Variants of an antibody Fv against non-histone chromosomal protein 6

The binder covered a largely helical surface of fungal non-histone chromosomal protein 6, where exposed aromatic and aliphatic side chains lay among charged and polar ones. Any gain, loss or retention of binding was assessed by computation, and the structures were likewise modelled rather than measured.

Target sequence: MAKADTKTKSSTSTQKRTTKAKKDPDAPKRPLSAYMFFSQDQRERVKNANPEAGFGEVGRLLGAKWKEMSEAEKKPYNDMANRDKARAEAEKAAYNKRR

Starting Fv sequence: VH: EVQLVESGGGLVQPGGSLKLSCAASGFDFSSYTMNWVRQAPGKGLEWVARIEKLLNDYDTYYADSVKDRFTISRDDSKNTAYLQMNNLKTEDTAVYYCARGLNRILFEGDYWGQGTLVTVSS VL: QTVVTQEPSLTVSPGGTVTLTCGSSTGAVTNGNGPNWVQQKPGQAPRGLIGSYGYPNSGTPARFSGSLLGGKAALTLSGVQPEDEAEYYCLLYHSSLLVFGGGTKLTVL

Modelled complex:
Amino acid sequence: MAKADTKTKSSTSTQKRTTKAKKDPDAPKRPLSAYMFFSQDQRERVKNANPEAGFGEVGRLLGAKWKEMSEAEKKPYNDMANRDKARAEAEKAAYNKRR
Amino acid sequence: EVQLVESGGGLVQPGGSLKLSCAASGFDFSSYTMNWVRQAPGKGLEWVARIEKLLNDYDTYYADSVKDRFTISRDDSKNTAYLQMNNLKTEDTAVYYCARGLNRILFEGDYWGQGTLVTVSS
Amino acid sequence: QTVVTQEPSLTVSPGGTVTLTCGSSTGAVTNGNGPNWVQQKPGQAPRGLIGSYGYPNSGTPARFSGSLLGGKAALTLSGVQPEDEAEYYCLLYHSSLLVFGGGTKLTVL
Repeated sequence: MAKADTKTKSSTSTQKRTTKAKKDPDAPKRPLSAYMFFSQDQRERVKNANPEAGFGEVGRLLGAKWKEMSEAEKKPYNDMANRDKARAEAEKAAYNKRR
Repeated sequence: EVQLVESGGGLVQPGGSLKLSCAASGFDFSSYTMNWVRQAPGKGLEWVARIEKLLNDYDTYYADSVKDRFTISRDDSKNTAYLQMNNLKTEDTAVYYCARGLNRILFEGDYWGQGTLVTVSS
Repeated sequence: QTVVTQEPSLTVSPGGTVTLTCGSSTGAVTNGNGPNWVQQKPGQAPRGLIGSYGYPNSGTPARFSGSLLGGKAALTLSGVQPEDEAEYYCLLYHSSLLVFGGGTKLTVL
């Protein structure tokens, strides 16, 4: 879950081909969730604190940490997600208008 | 309403010291990263230092131009960030801004203060 | 030493469209560099417009959009207004450090 979204963070694009079907390279990228932003921010720190953890265990640790965080601690990531949702909606509207 | 107010600027001789403050209000200060950014007269912006939130262990980072001379700190009980500037040089003359950040790895300066002027002159 | 490069100045007519770019001496700009865009009007404090991944800050007008274009970060203004006349700074992340570009002075005439 969080790990798949973290993979879409990689440098080339957040929207990548998912099947044999072609994707419109001009199509807008999907919005990231607050948890996905949190995961991006925290993954390296969790890995360094748990050097023997594999990919799946790092994901589990991130999920557990997120679940225990207060609403105040989550707010910066909620704000990022809300901004990305607004970006995605605007880009989708512009994209649909051209087609 | 989010507000950031810098203070502590002034005139100082080369080799001197000065401590800037950034008083924050209108948000949960402890959940945000804080940055100092400066602007020399007639010049562009230069990032100076960042201090992480408690979640990220208050880690600190500095531009090479100020490393080992400047120390960023914070006191979450007072909603205040600080910049201790030692061994000041004339090239440190600038308006110093503080800016709130949203992400530990990347600068997300969505709110800025109005700045405080530091003049280093003999 | 990382250098972040922006056009020194650009001119656009009211209602027009302009794109500002932000390049890095280290190579192509990616989302890993977290491009940020900051606006500064004369005599005023800077204002964050666009955060990492092209996300607008609170209160950023819809005519501003951030993207990656041709190995550079790009800020596009569509339907430029006279009040958009300002200096625009790009900020990139490199190896725990943040680096501002030199700024682009946008003139609206």

Binder residues carry the prefix HC (heavy chain) or LC (light chain), and residues without a prefix belong to the target. Numbering is sequential along each chain.

In the starting model, HC K53 in CDR-H2 formed a salt bridge with D41 and a hydrogen bond with Y77, while HC D57 and HC D59 paired with R45. HC Y32 in CDR-H1 rested on P76. In CDR-H3, HC L102 lay against P76 and M80, and HC D110 paired with R83. CDR-L2 reached F37, Q40, D84 and R87. Each mutant was compared with the parent sequence, meaning the best design up to that point.

The sequence containing HC N103G, HC I105F and LC Y53H was predicted to bind more tightly and became the parent sequence. In CDR-H3, HC F105 met Q40, whereas the isoleucine had lacked a stable partner. HC G103 largely withdrew from D41, and HC L106 settled against that residue. LC H53 in CDR-L2 kept the contact with Q40. Better CDR-H3 packing was a plausible cause, although no mutation could be credited individually.

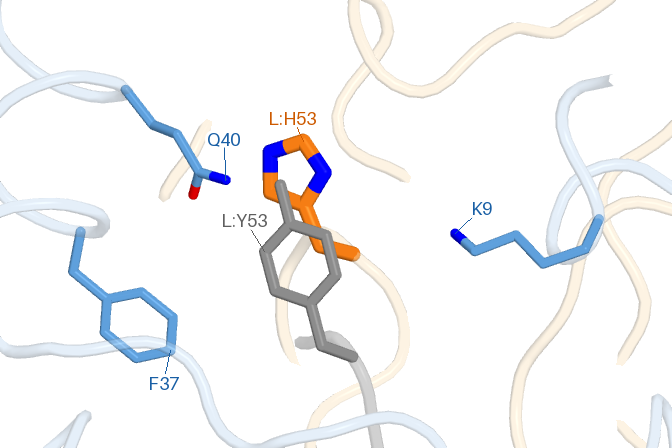
LC Y53H is shown near K9, F37 and Q40, with the old side chain in gray, the new one in orange and target residues in blue. Only one of the repeated predictions is pictured each time, with dashes for its possible hydrogen bonds; the discussion ignores those that don't recur across predictions.

The model indicated that HC D28K weakened the interface, and the mutation was dropped. Both side chains only grazed A72 from CDR-H1, so local contacts did not explain the cost of reversing the charge. Elsewhere, HC L106 left D41, LC Y55 exchanged F37 for R87, and HC L55 gained Q42.

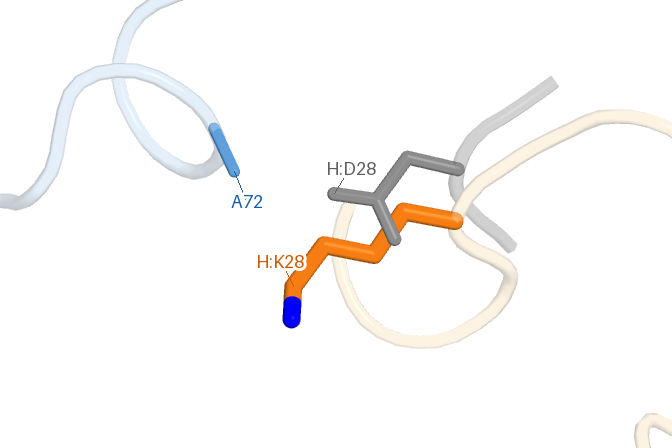
HC D28K is shown beside A72.

The binder with HC Y32I and LC Y55P roughly matched the parent sequence in predicted binding and was not adopted. HC I32 gave up most of the tyrosine's contact with P76. LC P55 lost F37 but lay against M80, R83, D84 and R87. HC L102 also left P76, Y77 and M80, while HC L106 reached Y77. These gains and losses may have offset each other.

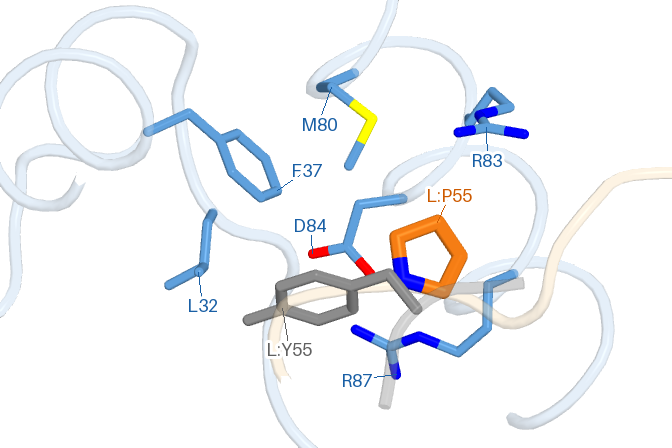
LC Y55P is shown with F37, M80, R83, D84 and R87.

Together, HC D28L and HC D110Y strongly disfavored binding in the model, and the parent sequence was kept. The mutant could not be placed reliably on the target, leaving its contacts unknown. Tyrosine could not reproduce the salt bridge from HC D110 to R83, but the effects of lost charge, added bulk and the CDR-H1 leucine were not separable.

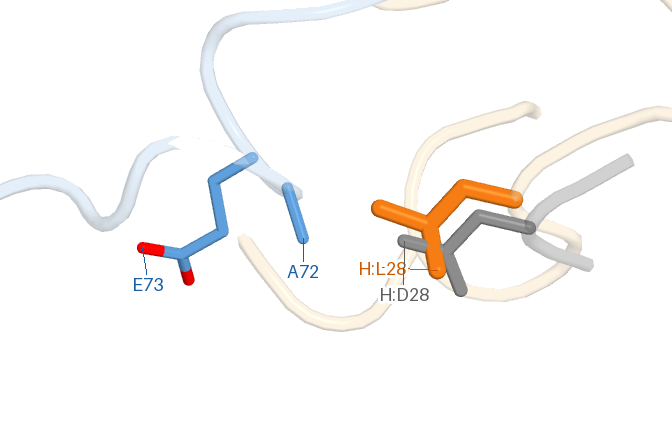
HC D28L is shown near A72 and E73, with the mutant superimposed on the pose of the parent sequence.

The sequence containing HC F105V was predicted to bind with essentially unchanged tightness and was not carried forward. The smaller valine no longer reached Q40. The salt bridge from HC D110 to R83 also disappeared, as did the close approaches of HC R100 to R83 and HC R104 to R45. Relief of repulsion between these arginines may have compensated, and neither the ring nor the salt bridge appeared indispensable.

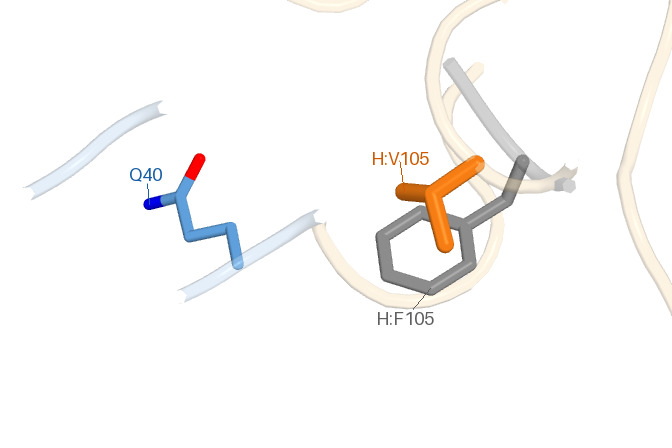
HC F105V is shown beside Q40.

Modelling indicated that HC K53Y, HC F105I and LC P56R greatly weakened the interface, and all three were discarded. No dependable bound structure emerged. In the parent sequence, HC K53 had engaged D41 and Y77, HC F105 had touched Q40, and LC P56 had rested on R87. Removing the lysine's charge or placing an arginine near R87 could each have contributed.

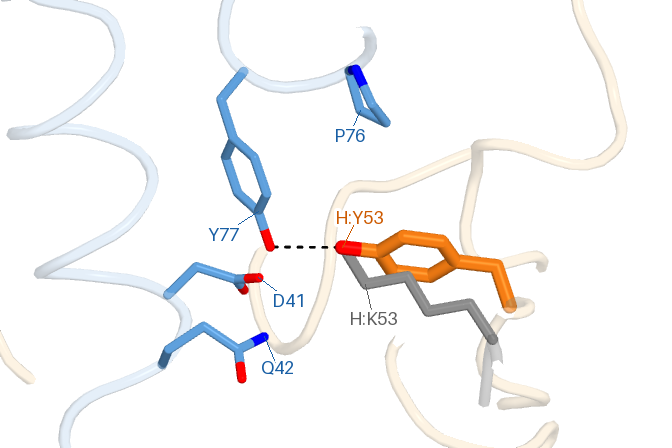
HC K53Y is shown with D41, Q42, P76 and Y77.

The binder with HC D59E and LC Y55W was predicted to underperform the parent sequence, which was retained. HC E59 preserved the salt bridge with R45. LC W55 kept F37 and D84, added M80 and formed a hydrogen bond with D84. These contacts did not account for the decline, although the binder shifted on the target, perhaps to accommodate the larger side chains.

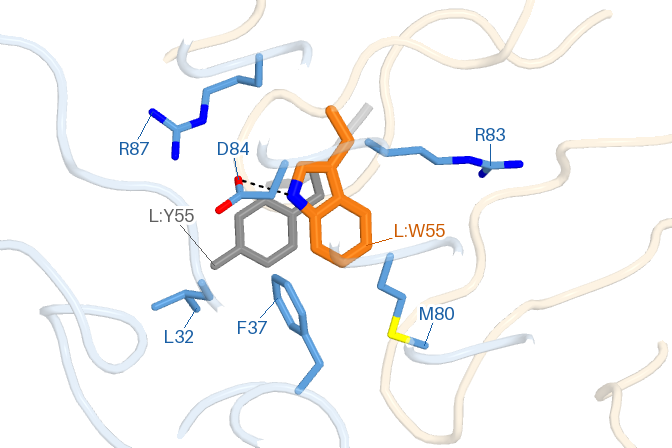
LC Y55W is shown with F37, M80, R83, D84 and R87.

LC H53S in CDR-L2 had an approximately neutral influence on computed binding, and histidine was kept. The serine touched F37 instead of Q40, and HC L106 lost its contact with D41. A ring therefore seemed unnecessary at this light-chain position.

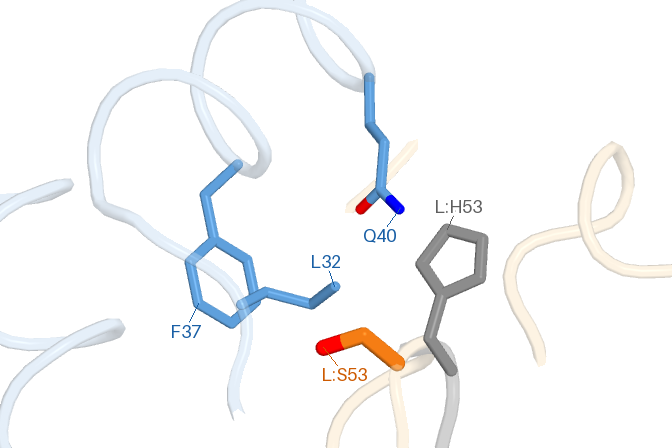
LC H53S is shown with L32, F37 and Q40.

The sequence containing HC L106Y was predicted to bind more loosely and was set aside. The leucine had rested against D41, whereas the tyrosine found no lasting contact and the binder moved. HC R104 engaged D41 and HC D28 met A72, but HC L55 lost M69 and HC L102 lost Y77. The aromatic ring was probably too large for the space that leucine had occupied.

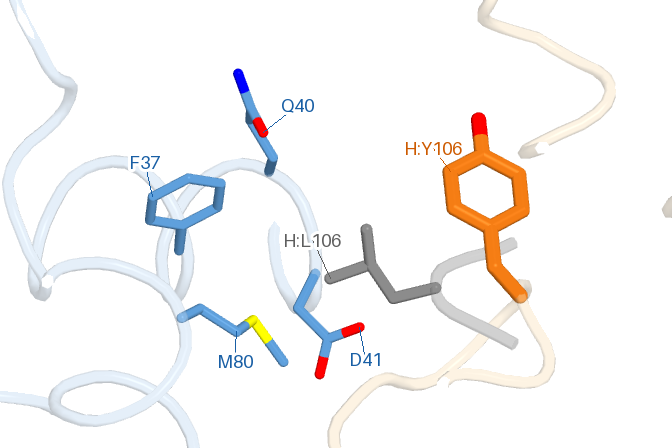
HC L106Y is shown with F37, Q40, D41 and M80.

According to the model, HC L102N weakened the interface, so leucine was retained. It had spanned P76, Y77 and M80, of which asparagine kept only M80. HC L106 also left D41, although the backbone of HC R104 gained a hydrogen bond there. A polar amide was presumably a poorer partner for this mostly hydrophobic patch.

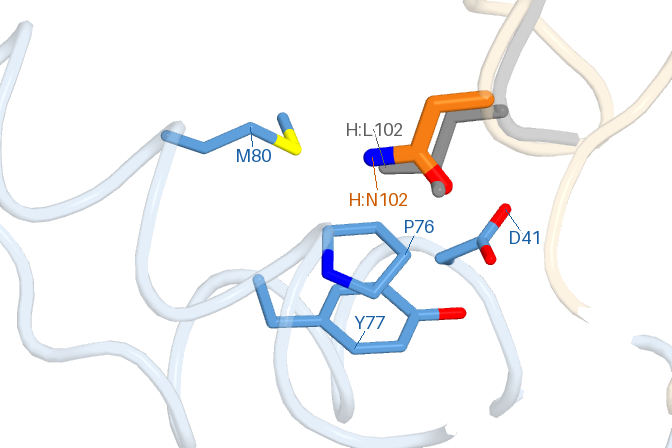
HC L102N is shown with D41, P76, Y77 and M80.

The binder with HC R104F was computed to bind about as well as the parent sequence and did not replace it. The CDR-H3 arginine had formed a salt bridge with E44 while lying close to the positively charged R45. Phenylalanine only brushed D41 and R45, and HC L106 gained F37. Removing an attraction and a repulsion together may have left little net change.

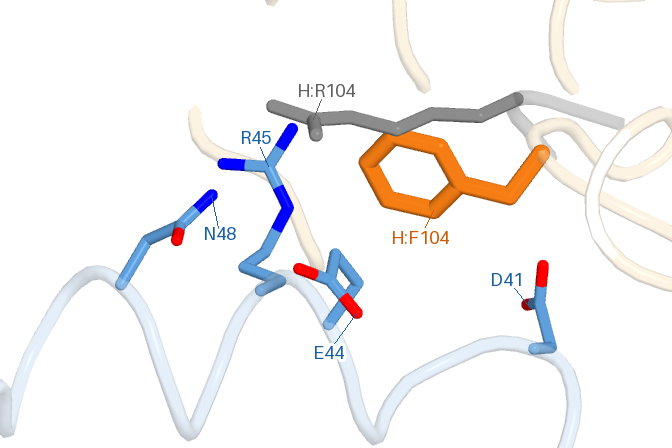
HC R104F is shown with D41, E44, R45 and N48.

LC G54N in CDR-L2 strongly favored predicted binding, and this mutant became the parent sequence. Glycine had made no persistent contact, whereas asparagine formed a hydrogen bond with E91. Elsewhere, HC L106 gained F37, HC L55 exchanged K65 for Q42, HC L102 lost Y77, and HC R104 no longer crowded R45. The benefit could have come from the hydrogen bond, from these adjustments or from restraining the loop by replacing a flexible glycine.

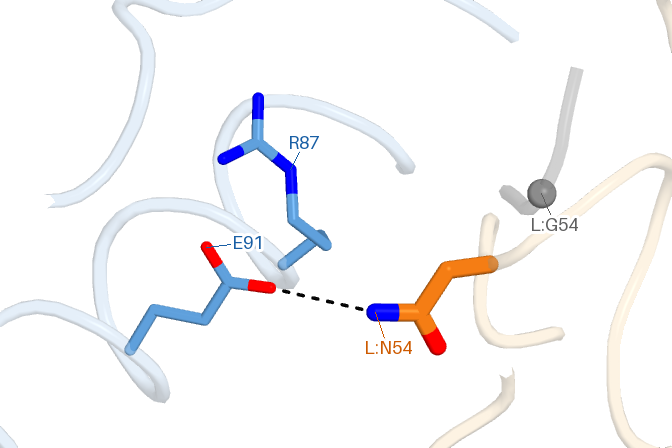
LC G54N is shown with R87 and E91.

The sequence containing HC R100K, HC F105D and LC P56E was predicted to bind far more loosely and was rejected. HC K100 avoided the arginine's close approach to R83, but LC E56 lost the proline's contact with R87, and HC D105 lay against D41 instead of Q40. The binder shifted, separating HC D57 from R45 and HC L102 from P76, while HC F107 replaced HC L106 at F37. Repulsion between HC D105 and D41 was one possible cause among several.

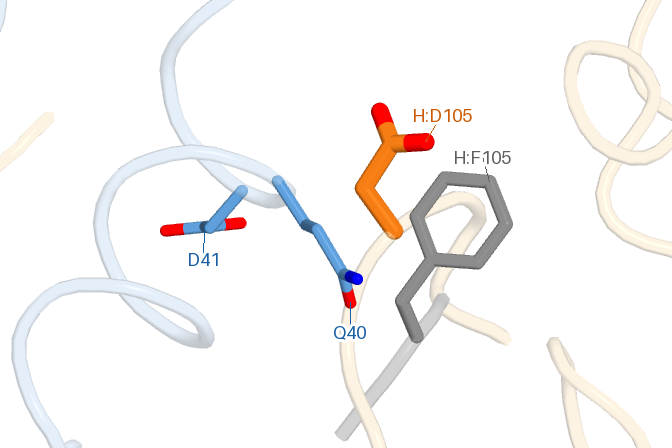
HC F105D is shown with Q40 and D41.

In the model, HC D28N, HC Y32T and HC F107N severely weakened the interface, and none was kept. HC N28 stayed at the margin near A72. HC T32 lost the contact with P76, and HC N107 in CDR-H3 only skimmed M80 and R83, whereas phenylalanine had packed against M80. HC L106 also left D41. The loss of two aromatic rings from the hydrophobic patch offered a likely explanation, but the individual contributions were unresolved.

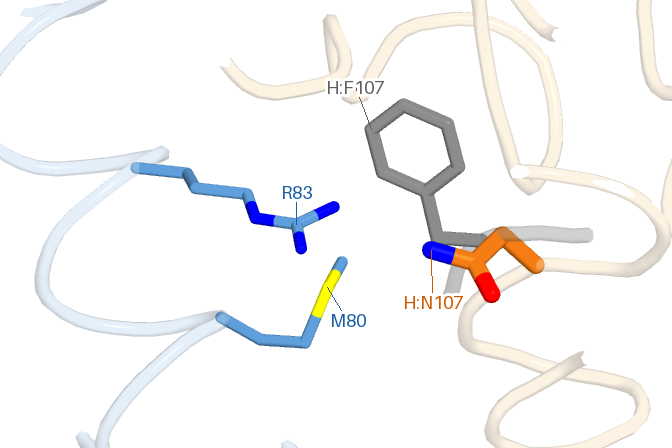
HC F107N is shown with M80 and R83.

The binder with HC K53Y alone fell far below the parent sequence in predicted binding, and lysine was retained. Tyrosine formed hydrogen bonds with D41 and Y77 and touched P76, but could not supply the salt bridge with D41. HC Y32 and HC L102 both lost P76, and HC L106 lost D41. The site thus appeared to favor a slender, positively charged side chain. This mutation might also have sufficed to impair the earlier triple mutant that contained it.

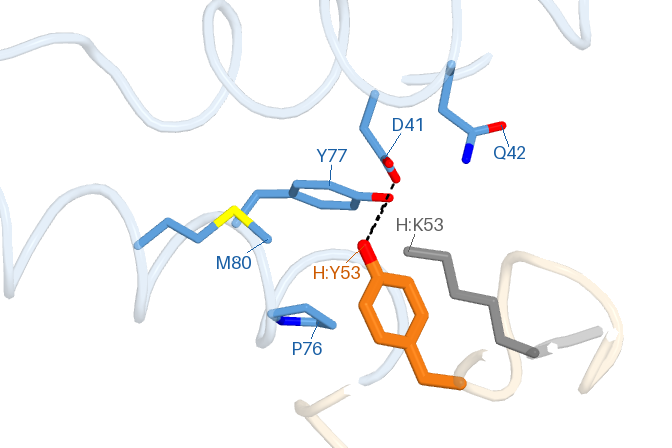
HC K53Y is shown with D41, Q42, P76, Y77 and M80.

HC Y32F and LC N54Q together favored computed binding, and both were adopted. HC F32 kept the contact with P76, which evidently did not need the tyrosine hydroxyl. LC Q54 lost the hydrogen bond with E91 and only grazed R87. The contacts did not explain the improvement or assign it to either mutation, but they suggested that the bond with E91 was dispensable.

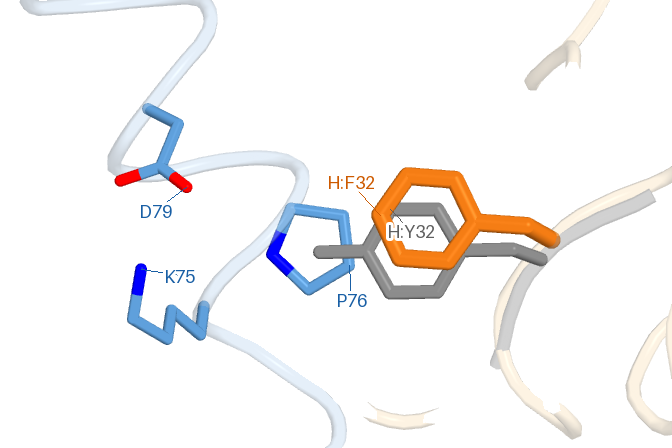
HC Y32F is shown with K75, P76 and D79.

This mutant was the best design overall and was predicted to bind far better than the starting Fv, with a confidently modelled interface. It differed from the start by HC Y32F, HC N103G, HC I105F, LC Y53H and LC G54Q.

Final Fv sequence: VH: EVQLVESGGGLVQPGGSLKLSCAASGFDFSSFTMNWVRQAPGKGLEWVARIEKLLNDYDTYYADSVKDRFTISRDDSKNTAYLQMNNLKTEDTAVYYCARGLGRFLFEGDYWGQGTLVTVSS VL: QTVVTQEPSLTVSPGGTVTLTCGSSTGAVTNGNGPNWVQQKPGQAPRGLIGSHQYPNSGTPARFSGSLLGGKAALTLSGVQPEDEAEYYCLLYHSSLLVFGGGTKLTVL

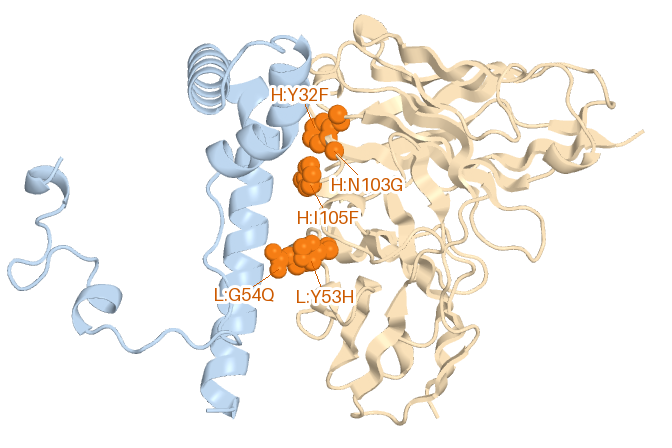
The whole final complex is shown with the target in pale blue, the binder in pale orange and the side chains that differ from the start as orange spheres.

Overall, the predictions favored a binder that combined complementary charges with hydrophobic coverage of F37, P76, Y77 and M80. Single mutants supported lysine at HC 53, facing D41 and Y77, and leucines at HC 102 and HC 106. They also favored asparagine over glycine at LC 54, where the best design carried glutamine. Aromatic rings at HC 32 and HC 107 were supported only by combined mutations. HC D57 and HC D59 supplied acidic partners for R45, as HC D110 did for R83, although none was mutated alone. Serine at LC 53, phenylalanine at HC 104 and valine at HC 105 were tolerated. The predictions argued against tyrosine at HC 53 or HC 106, asparagine at HC 102 and lysine at HC 28. Less certainly, they disfavored an acid at HC 105 beside D41 and a charged replacement for LC P56 beside R87.